The starting design was a 63-residue minibinder with two helices, modelled against the myosin essential light chain from the striated adductor muscle of the scallop Argopecten irradians.

Target sequence: PKLSQDEIDDLKDVFELFDFWDGRDGAVDAFKLGDVCRCLGINPRNEDVFAVGGTHKMGEKSLPFEEFLPAYEGLMDCEQGTFADYMEAFKTFDREGQGFISGAELRHVLTALGERLSDEDVDEIIKLTDLQEDLEGNVKYEDFVKKVMAGPYPDK

Starting binder: MFDDDDDDDDEEEAEEARKRWRRAAKEAFKEFKENGDEEAFPLFLIYVYALHILFYLAYYAAR

Predicted structure:
Amino acid sequence: PKLSQDEIDDLKDVFELFDFWDGRDGAVDAFKLGDVCRCLGINPRNEDVFAVGGTHKMGEKSLPFEEFLPAYEGLMDCEQGTFADYMEAFKTFDREGQGFISGAELRHVLTALGERLSDEDVDEIIKLTDLQEDLEGNVKYEDFVKKVMAGPYPDK
Amino acid sequence: MFDDDDDDDDEEEAEEARKRWRRAAKEAFKEFKENGDEEAFPLFLIYVYALHILFYLAYYAAR
Repeated sequence: PKLSQDEIDDLKDVFELFDFWDGRDGAVDAFKLGDVCRCLGINPRNEDVFAVGGTHKMGEKSLPFEEFLPAYEGLMDCEQGTFADYMEAFKTFDREGQGFISGAELRHVLTALGERLSDEDVDEIIKLTDLQEDLEGNVKYEDFVKKVMAGPYPDK
Repeated sequence: MFDDDDDDDDEEEAEEARKRWRRAAKEAFKEFKENGDEEAFPLFLIYVYALHILFYLAYYAAR
């Protein structure tokens, strides 16, 4: 097996979090499969999530843990983003190569793409990551990427 | 051919990152459940979604 028992126990703990949040019974809605996996430290594309059993709507299918586990293992093999990938993406906005992006452009990225954050959520992540805009309204995106990747409890 | 040795370092870092995220998820849920901090897990999810947005950007911008 790809995962140790300790890792499987960790997966089950978080799986039960989503089970508890959704009203329990030992299964999680397959619509939530991507979210559960992302909370477990992998970052699959939505297309890969659908390929392993994720659904587009609540209420279509439930996954007990014994079905969730192989789906998670399958997603571990899929393409994942790296620090370098994120830095390259930000470079497309950084024409001068200075390491900066405007705060407005960062907010647009966070509110318009993927699972989309609200403006209030963006205010919170900026605060939580202690991201500083300079006098021209620009932020150093390397710092943002590092702090997002470290998560809310970086030192444990 | 077989796995590249340089890829082993990347896999180890990814494994450690996964462990950190699992601990963070459990800590956020603990704060919600035990301390009544109804915002702890939503705040954790903001990090999760921000990381997903970064991957979305990286994947489609790098095409």

The binder's second helix supplied much of the interface, setting Tyr47, Ala50, Ile53, Leu54 and Leu57 against a hydrophobic target surface that included Phe90, Leu113, Ile125 and Val148. Its first helix rested Trp21 on the target's Gly41, Met149 and Gly151 and formed salt bridges with the target's Asp10 and Asp13.

All structures and binding changes here were computed, not measured. Each mutant was made from the best binder so far, the incumbent, and compared with it.

## Mutant 1: position 47

Tyr47Phe was predicted to be a wash. The new ring kept the target's Leu128, Val148, Gly151 and Pro152 as neighbours and traded Ile125 for Thr129. The hydroxyl had made no hydrogen bond to the target, which may explain why it was dispensable. The starting design stayed.

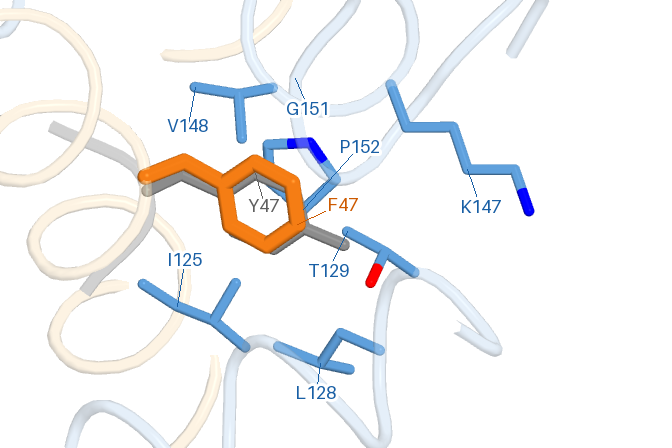
Tyr47Phe near target Leu128, Val148 and Pro152, with the old side chain gray, the new one orange and target residues blue. These views use one predicted model apiece and draw its polar contacts as dashes; only those that persist from model to model count as bonds in the text.

## Mutant 2: positions 50, 52 and 53

Ala50Tyr + His52Met + Ile53Ala was computed to be detrimental and was dropped. Ala50 had touched the target's Val148, His52 had hydrogen-bonded to its Arg38, and Ile53 had sat among its Val109, Leu110, Leu113 and Leu117. The mutant could not be placed reliably, so crowding, a lost bond and weakened packing all remained possible causes.

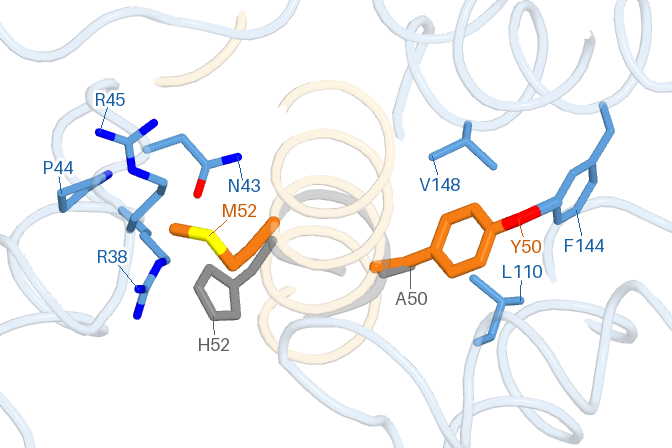
His52Met and Ala50Tyr with target Arg38, Phe144 and Val148.

## Mutant 3: position 49

The modelled verdict on Tyr49Asp was unchanged binding. Tyrosine had hydrogen-bonded to target Asp35 and leaned on Glu115 and Leu117. Aspartate kept only the Leu117 packing and brought a like charge near Asp35. These contacts did not explain the tolerance, and the mutation was not kept.

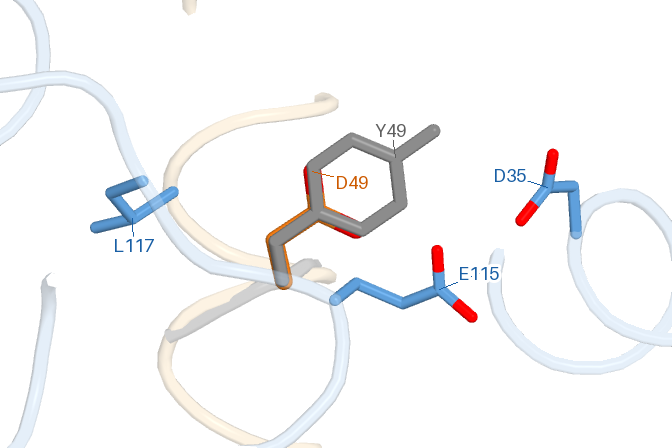
Tyr49Asp beside target Asp35, Glu115 and Leu117.

## Mutant 4: positions 47 and 52

For Tyr47Phe + His52Tyr, the computed call was no difference. Phe47 preserved the old ring's packing, while Tyr52 stayed against target Arg38 but hydrogen-bonded to Asn46 instead. Exchanging polar partners plausibly came out even, and the incumbent stood.

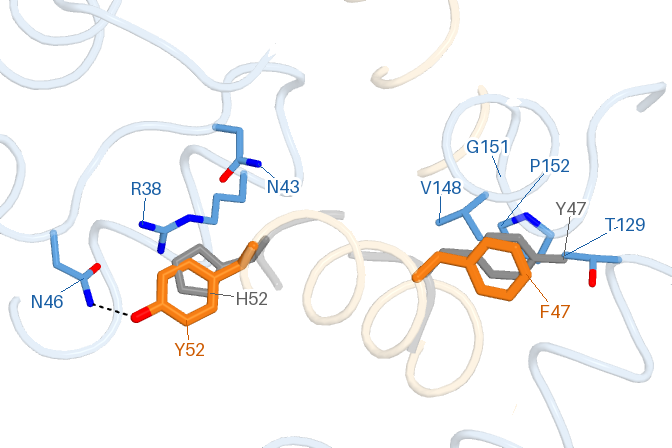
Tyr47Phe + His52Tyr with target Arg38, Asn46, Val148 and Pro152.

## Mutant 5: position 48

Introducing Val48Ile brought no shift in predicted binding. Both side chains lay against the target's Arg38 and Cys39, so the extra carbon apparently fitted without reaching anything new. Valine was retained.

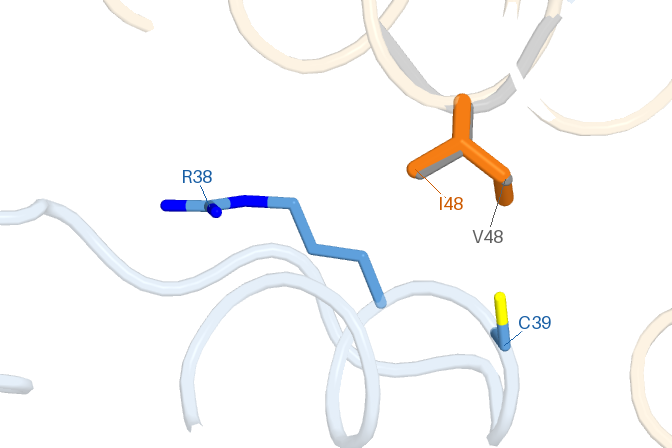
Val48Ile beside target Arg38 and Cys39.

## Mutant 6: positions 52 and 55

His52Tyr + Phe55His was modelled as a probable wash. The hydrogen bond from position 52 again moved from target Arg38 to Asn46. His55 covered less of the target than phenylalanine had, but bonded to its backbone at Asn43 and Gly81, perhaps offsetting the loss. Neither mutation was adopted here.

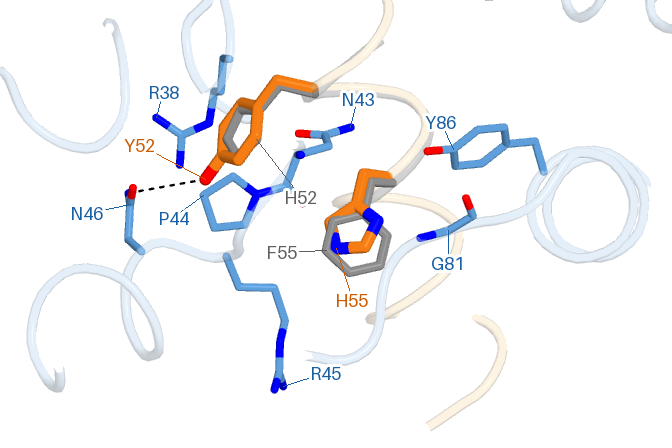
His52Tyr + Phe55His among target Arg38, Asn43, Asn46 and Gly81.

## Mutant 7: positions 26, 53 and 60

The Lys26Tyr + Ile53Trp + Tyr60Arg mutant was predicted to be detrimental and was discarded. It removed the charge that had paired with target Asp10 and Asp13, and put a bulky ring where isoleucine had nestled among target leucines. Tyr60 had lacked a steady partner. With no dependable structure, blame could not be assigned.

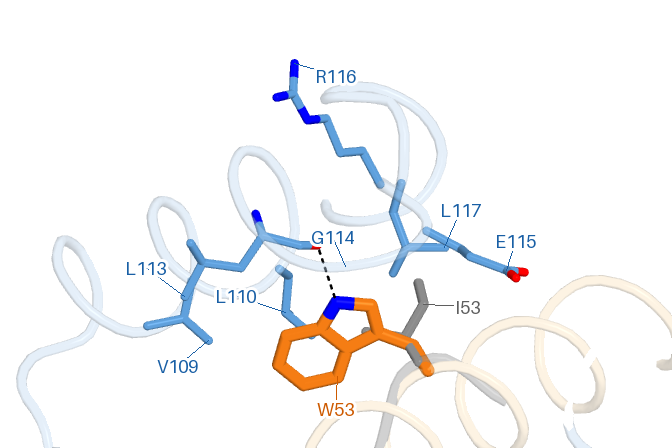
Ile53Trp with target Val109, Leu110, Leu113 and Leu117.

## Mutant 8: position 21

The verdict on Trp21Tyr was improved predicted binding. The smaller ring gave up the target's Gly41 and Met149, stayed on Gly151 and gained a hydrogen bond to the Val148 backbone. That bond may have suited this helix end better than bulk did. Binder Glu15 also lost its unfavourable closeness to target Glu7. This mutant became the incumbent.

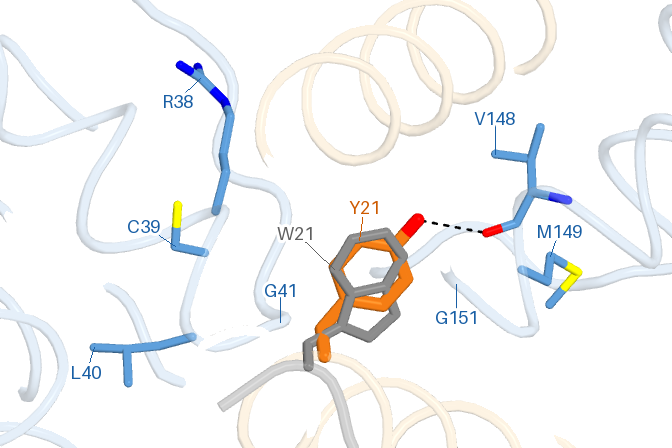
Trp21Tyr near target Gly41, Val148, Met149 and Gly151.

## Mutant 9: positions 20, 28 and 29

For Arg20Tyr + Ala28Trp + Phe29Tyr, the computed call was far worse, and all were rejected. Arg20 had rested on target Ala150 and Phe29 on target Leu17, while Ala28 had only grazed target Tyr153. Tryptophan might have been too large, but the mutant's placement was uncertain and no mutation was tested alone.

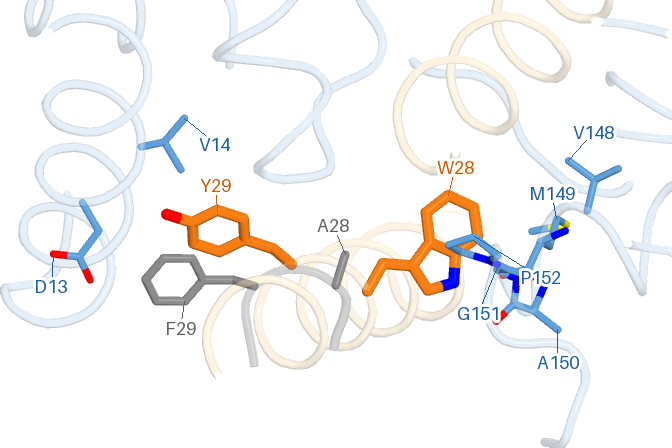
Ala28Trp and Phe29Tyr near target Asp13, Val14 and Pro152, with the old binder laid onto the new pose.

## Mutant 10: position 50

Introducing Ala50Met produced a steep decline in predicted binding. Alanine had sat against target Val148, and no trustworthy arrangement emerged for methionine. The helix probably lay too close to the target here to admit a long side chain, which would also fit the earlier mutant containing Ala50Tyr. Alanine stayed.

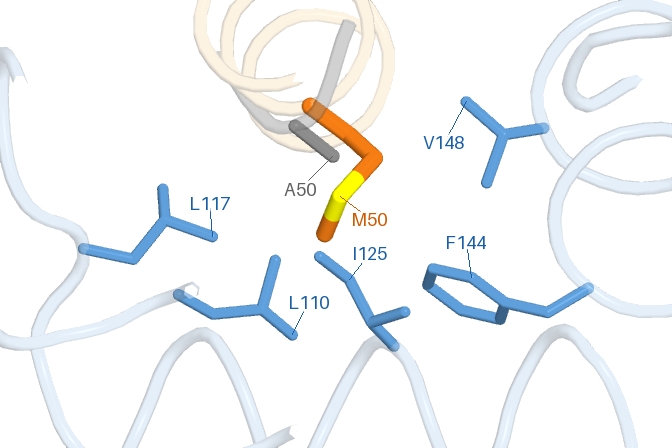
Ala50Met among target Leu110, Ile125, Phe144 and Val148.

## Mutant 11: position 55

Phe55His alone was a predicted wash. Histidine kept the target's Asn43 and Gln80 as neighbours, lost Glu79 and added a hydrogen bond to the Asn43 backbone. These polar loops seemed to accept either ring, and the incumbent was unchanged.

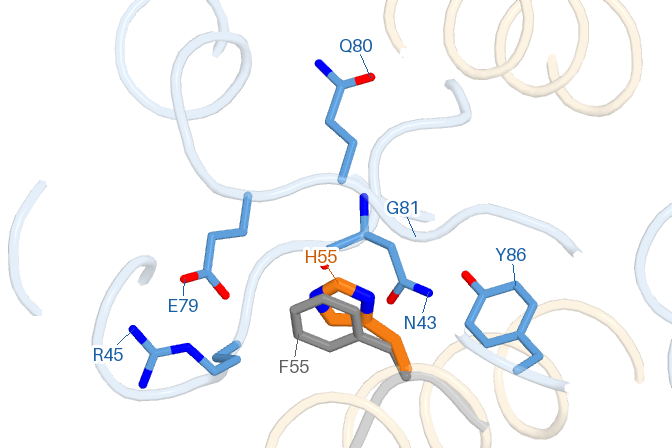
Phe55His beside target Asn43, Glu79 and Gln80.

## Mutant 12: positions 46 and 52

Ile46Leu + His52Tyr was computed to be slightly beneficial, and both mutations were carried forward. Leu46 held the target's Asp121 and Glu124 but let go of Ile125. Tyr52 lay on target Arg38 without histidine's hydrogen bond. The contacts offered no clear reason for the small gain.

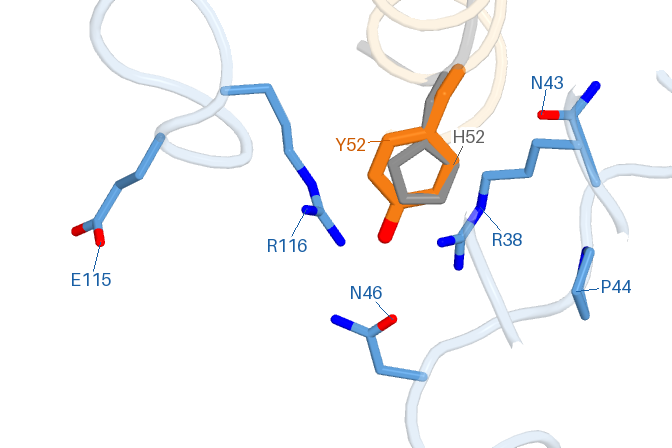
His52Tyr with target Arg38, Asn43 and Glu115.

## Mutant 13: position 47

The modelled verdict on Tyr47Phe in this background was reduced binding, so tyrosine stayed. By now Tyr47 was hydrogen-bonded to the backbone of target Leu128, and phenylalanine kept the packing but could not make that bond. Binder Tyr21 also lost its bond to target Val148 and its contact with Gly151. Either site could have contributed.

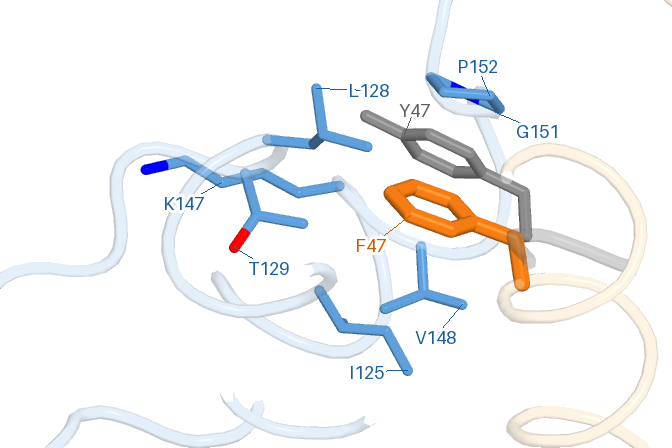
Tyr47Phe among target Leu128, Thr129 and Val148.

## Mutant 14: positions 3, 43 and 55

For Asp3Ser + Leu43Glu + Phe55His, the predicted call was better, making it the incumbent. Position 3 had no lasting target contact before or after. Glu43 settled on target Leu128, which leucine had only brushed, but approached the like-charged Glu124. His55 again bonded to the target's Asn43 backbone. Since Phe55His alone had been neutral earlier, the source of the gain remained unresolved.

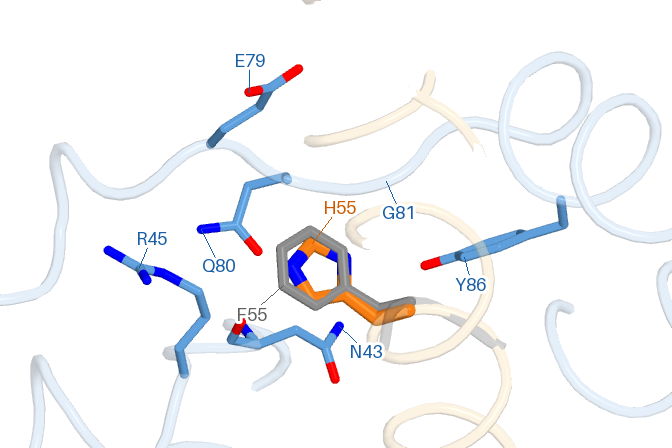
Phe55His near target Asn43, Arg45, Gln80 and Gly81.

## Mutant 15: position 47

Introducing Tyr47Phe into the new incumbent gave no shift in expected binding, and it was not kept. The bond to target Leu128 vanished again while the ring's packing held, suggesting that this bond alone did not explain the earlier decline. This time binder Tyr21 kept its contacts, and binder Arg22 regained a salt bridge with target Asp10.

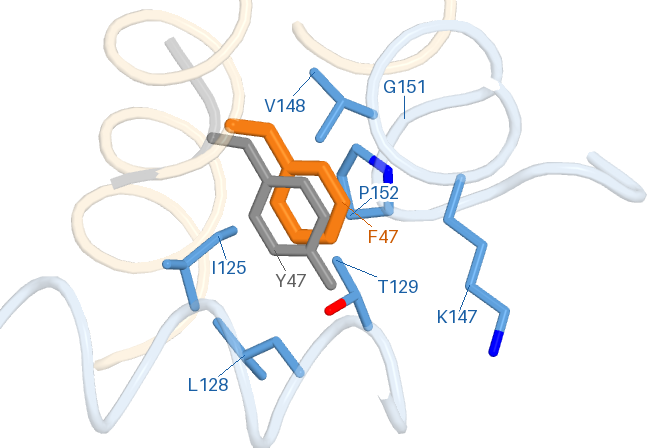
Tyr47Phe with target Ile125, Leu128 and Pro152.

## Mutant 16: position 31

Glu31Leu was modelled as a probable improvement and was adopted. Glutamate had scarcely reached target Tyr153, whereas leucine packed against it, plausibly giving the aromatic ring a better nonpolar partner. Elsewhere, binder His55 gained packing and a hydrogen bond with target Tyr86.

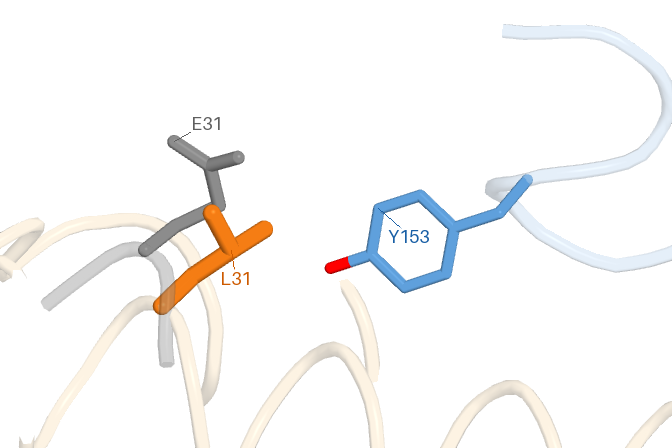
Glu31Leu beside target Tyr153.

## The final design and what the target favoured

The best design carried Asp3Ser + Trp21Tyr + Glu31Leu + Leu43Glu + Ile46Leu + His52Tyr + Phe55His. It was predicted to bind far better than the start, with moderate confidence in the modelled interface.

Final binder: MFSDDDDDDDEEEAEEARKRYRRAAKEAFKLFKENGDEEAFPEFLLYVYALYILHYLAYYAAR

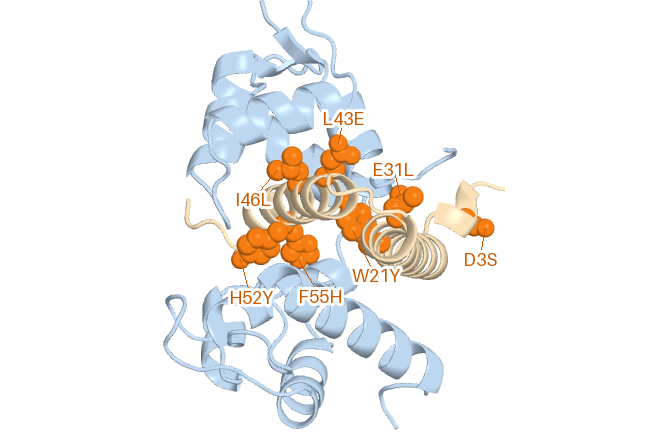
The final complex, with the target pale blue, the binder pale orange and side chains that differ from the start as orange spheres.

The predictions favoured keeping a closely fitted hydrophobic face on the binder's second helix: a small residue at 50 against target Val148, flanked by Leu51, Ile53, Leu54 and Leu57. Among these, only Ala50 was tested alone, and the case for the leucines rested on contacts. At binder position 47, tyrosine was the safer ring, since phenylalanine at best matched it. Positions 52 and 55 faced more polar surroundings and accepted rings capable of hydrogen bonding, though their mutations were part of a gain only alongside others.

On the first helix, the predictions favoured tyrosine at 21, reaching the target's Val148 backbone, and leucine at 31, covering its Tyr153. They weighed against a long side chain at 50, against the combinations that shrank or enlarged Ile53, and against adding aromatic bulk at 20, 28 and 29 together.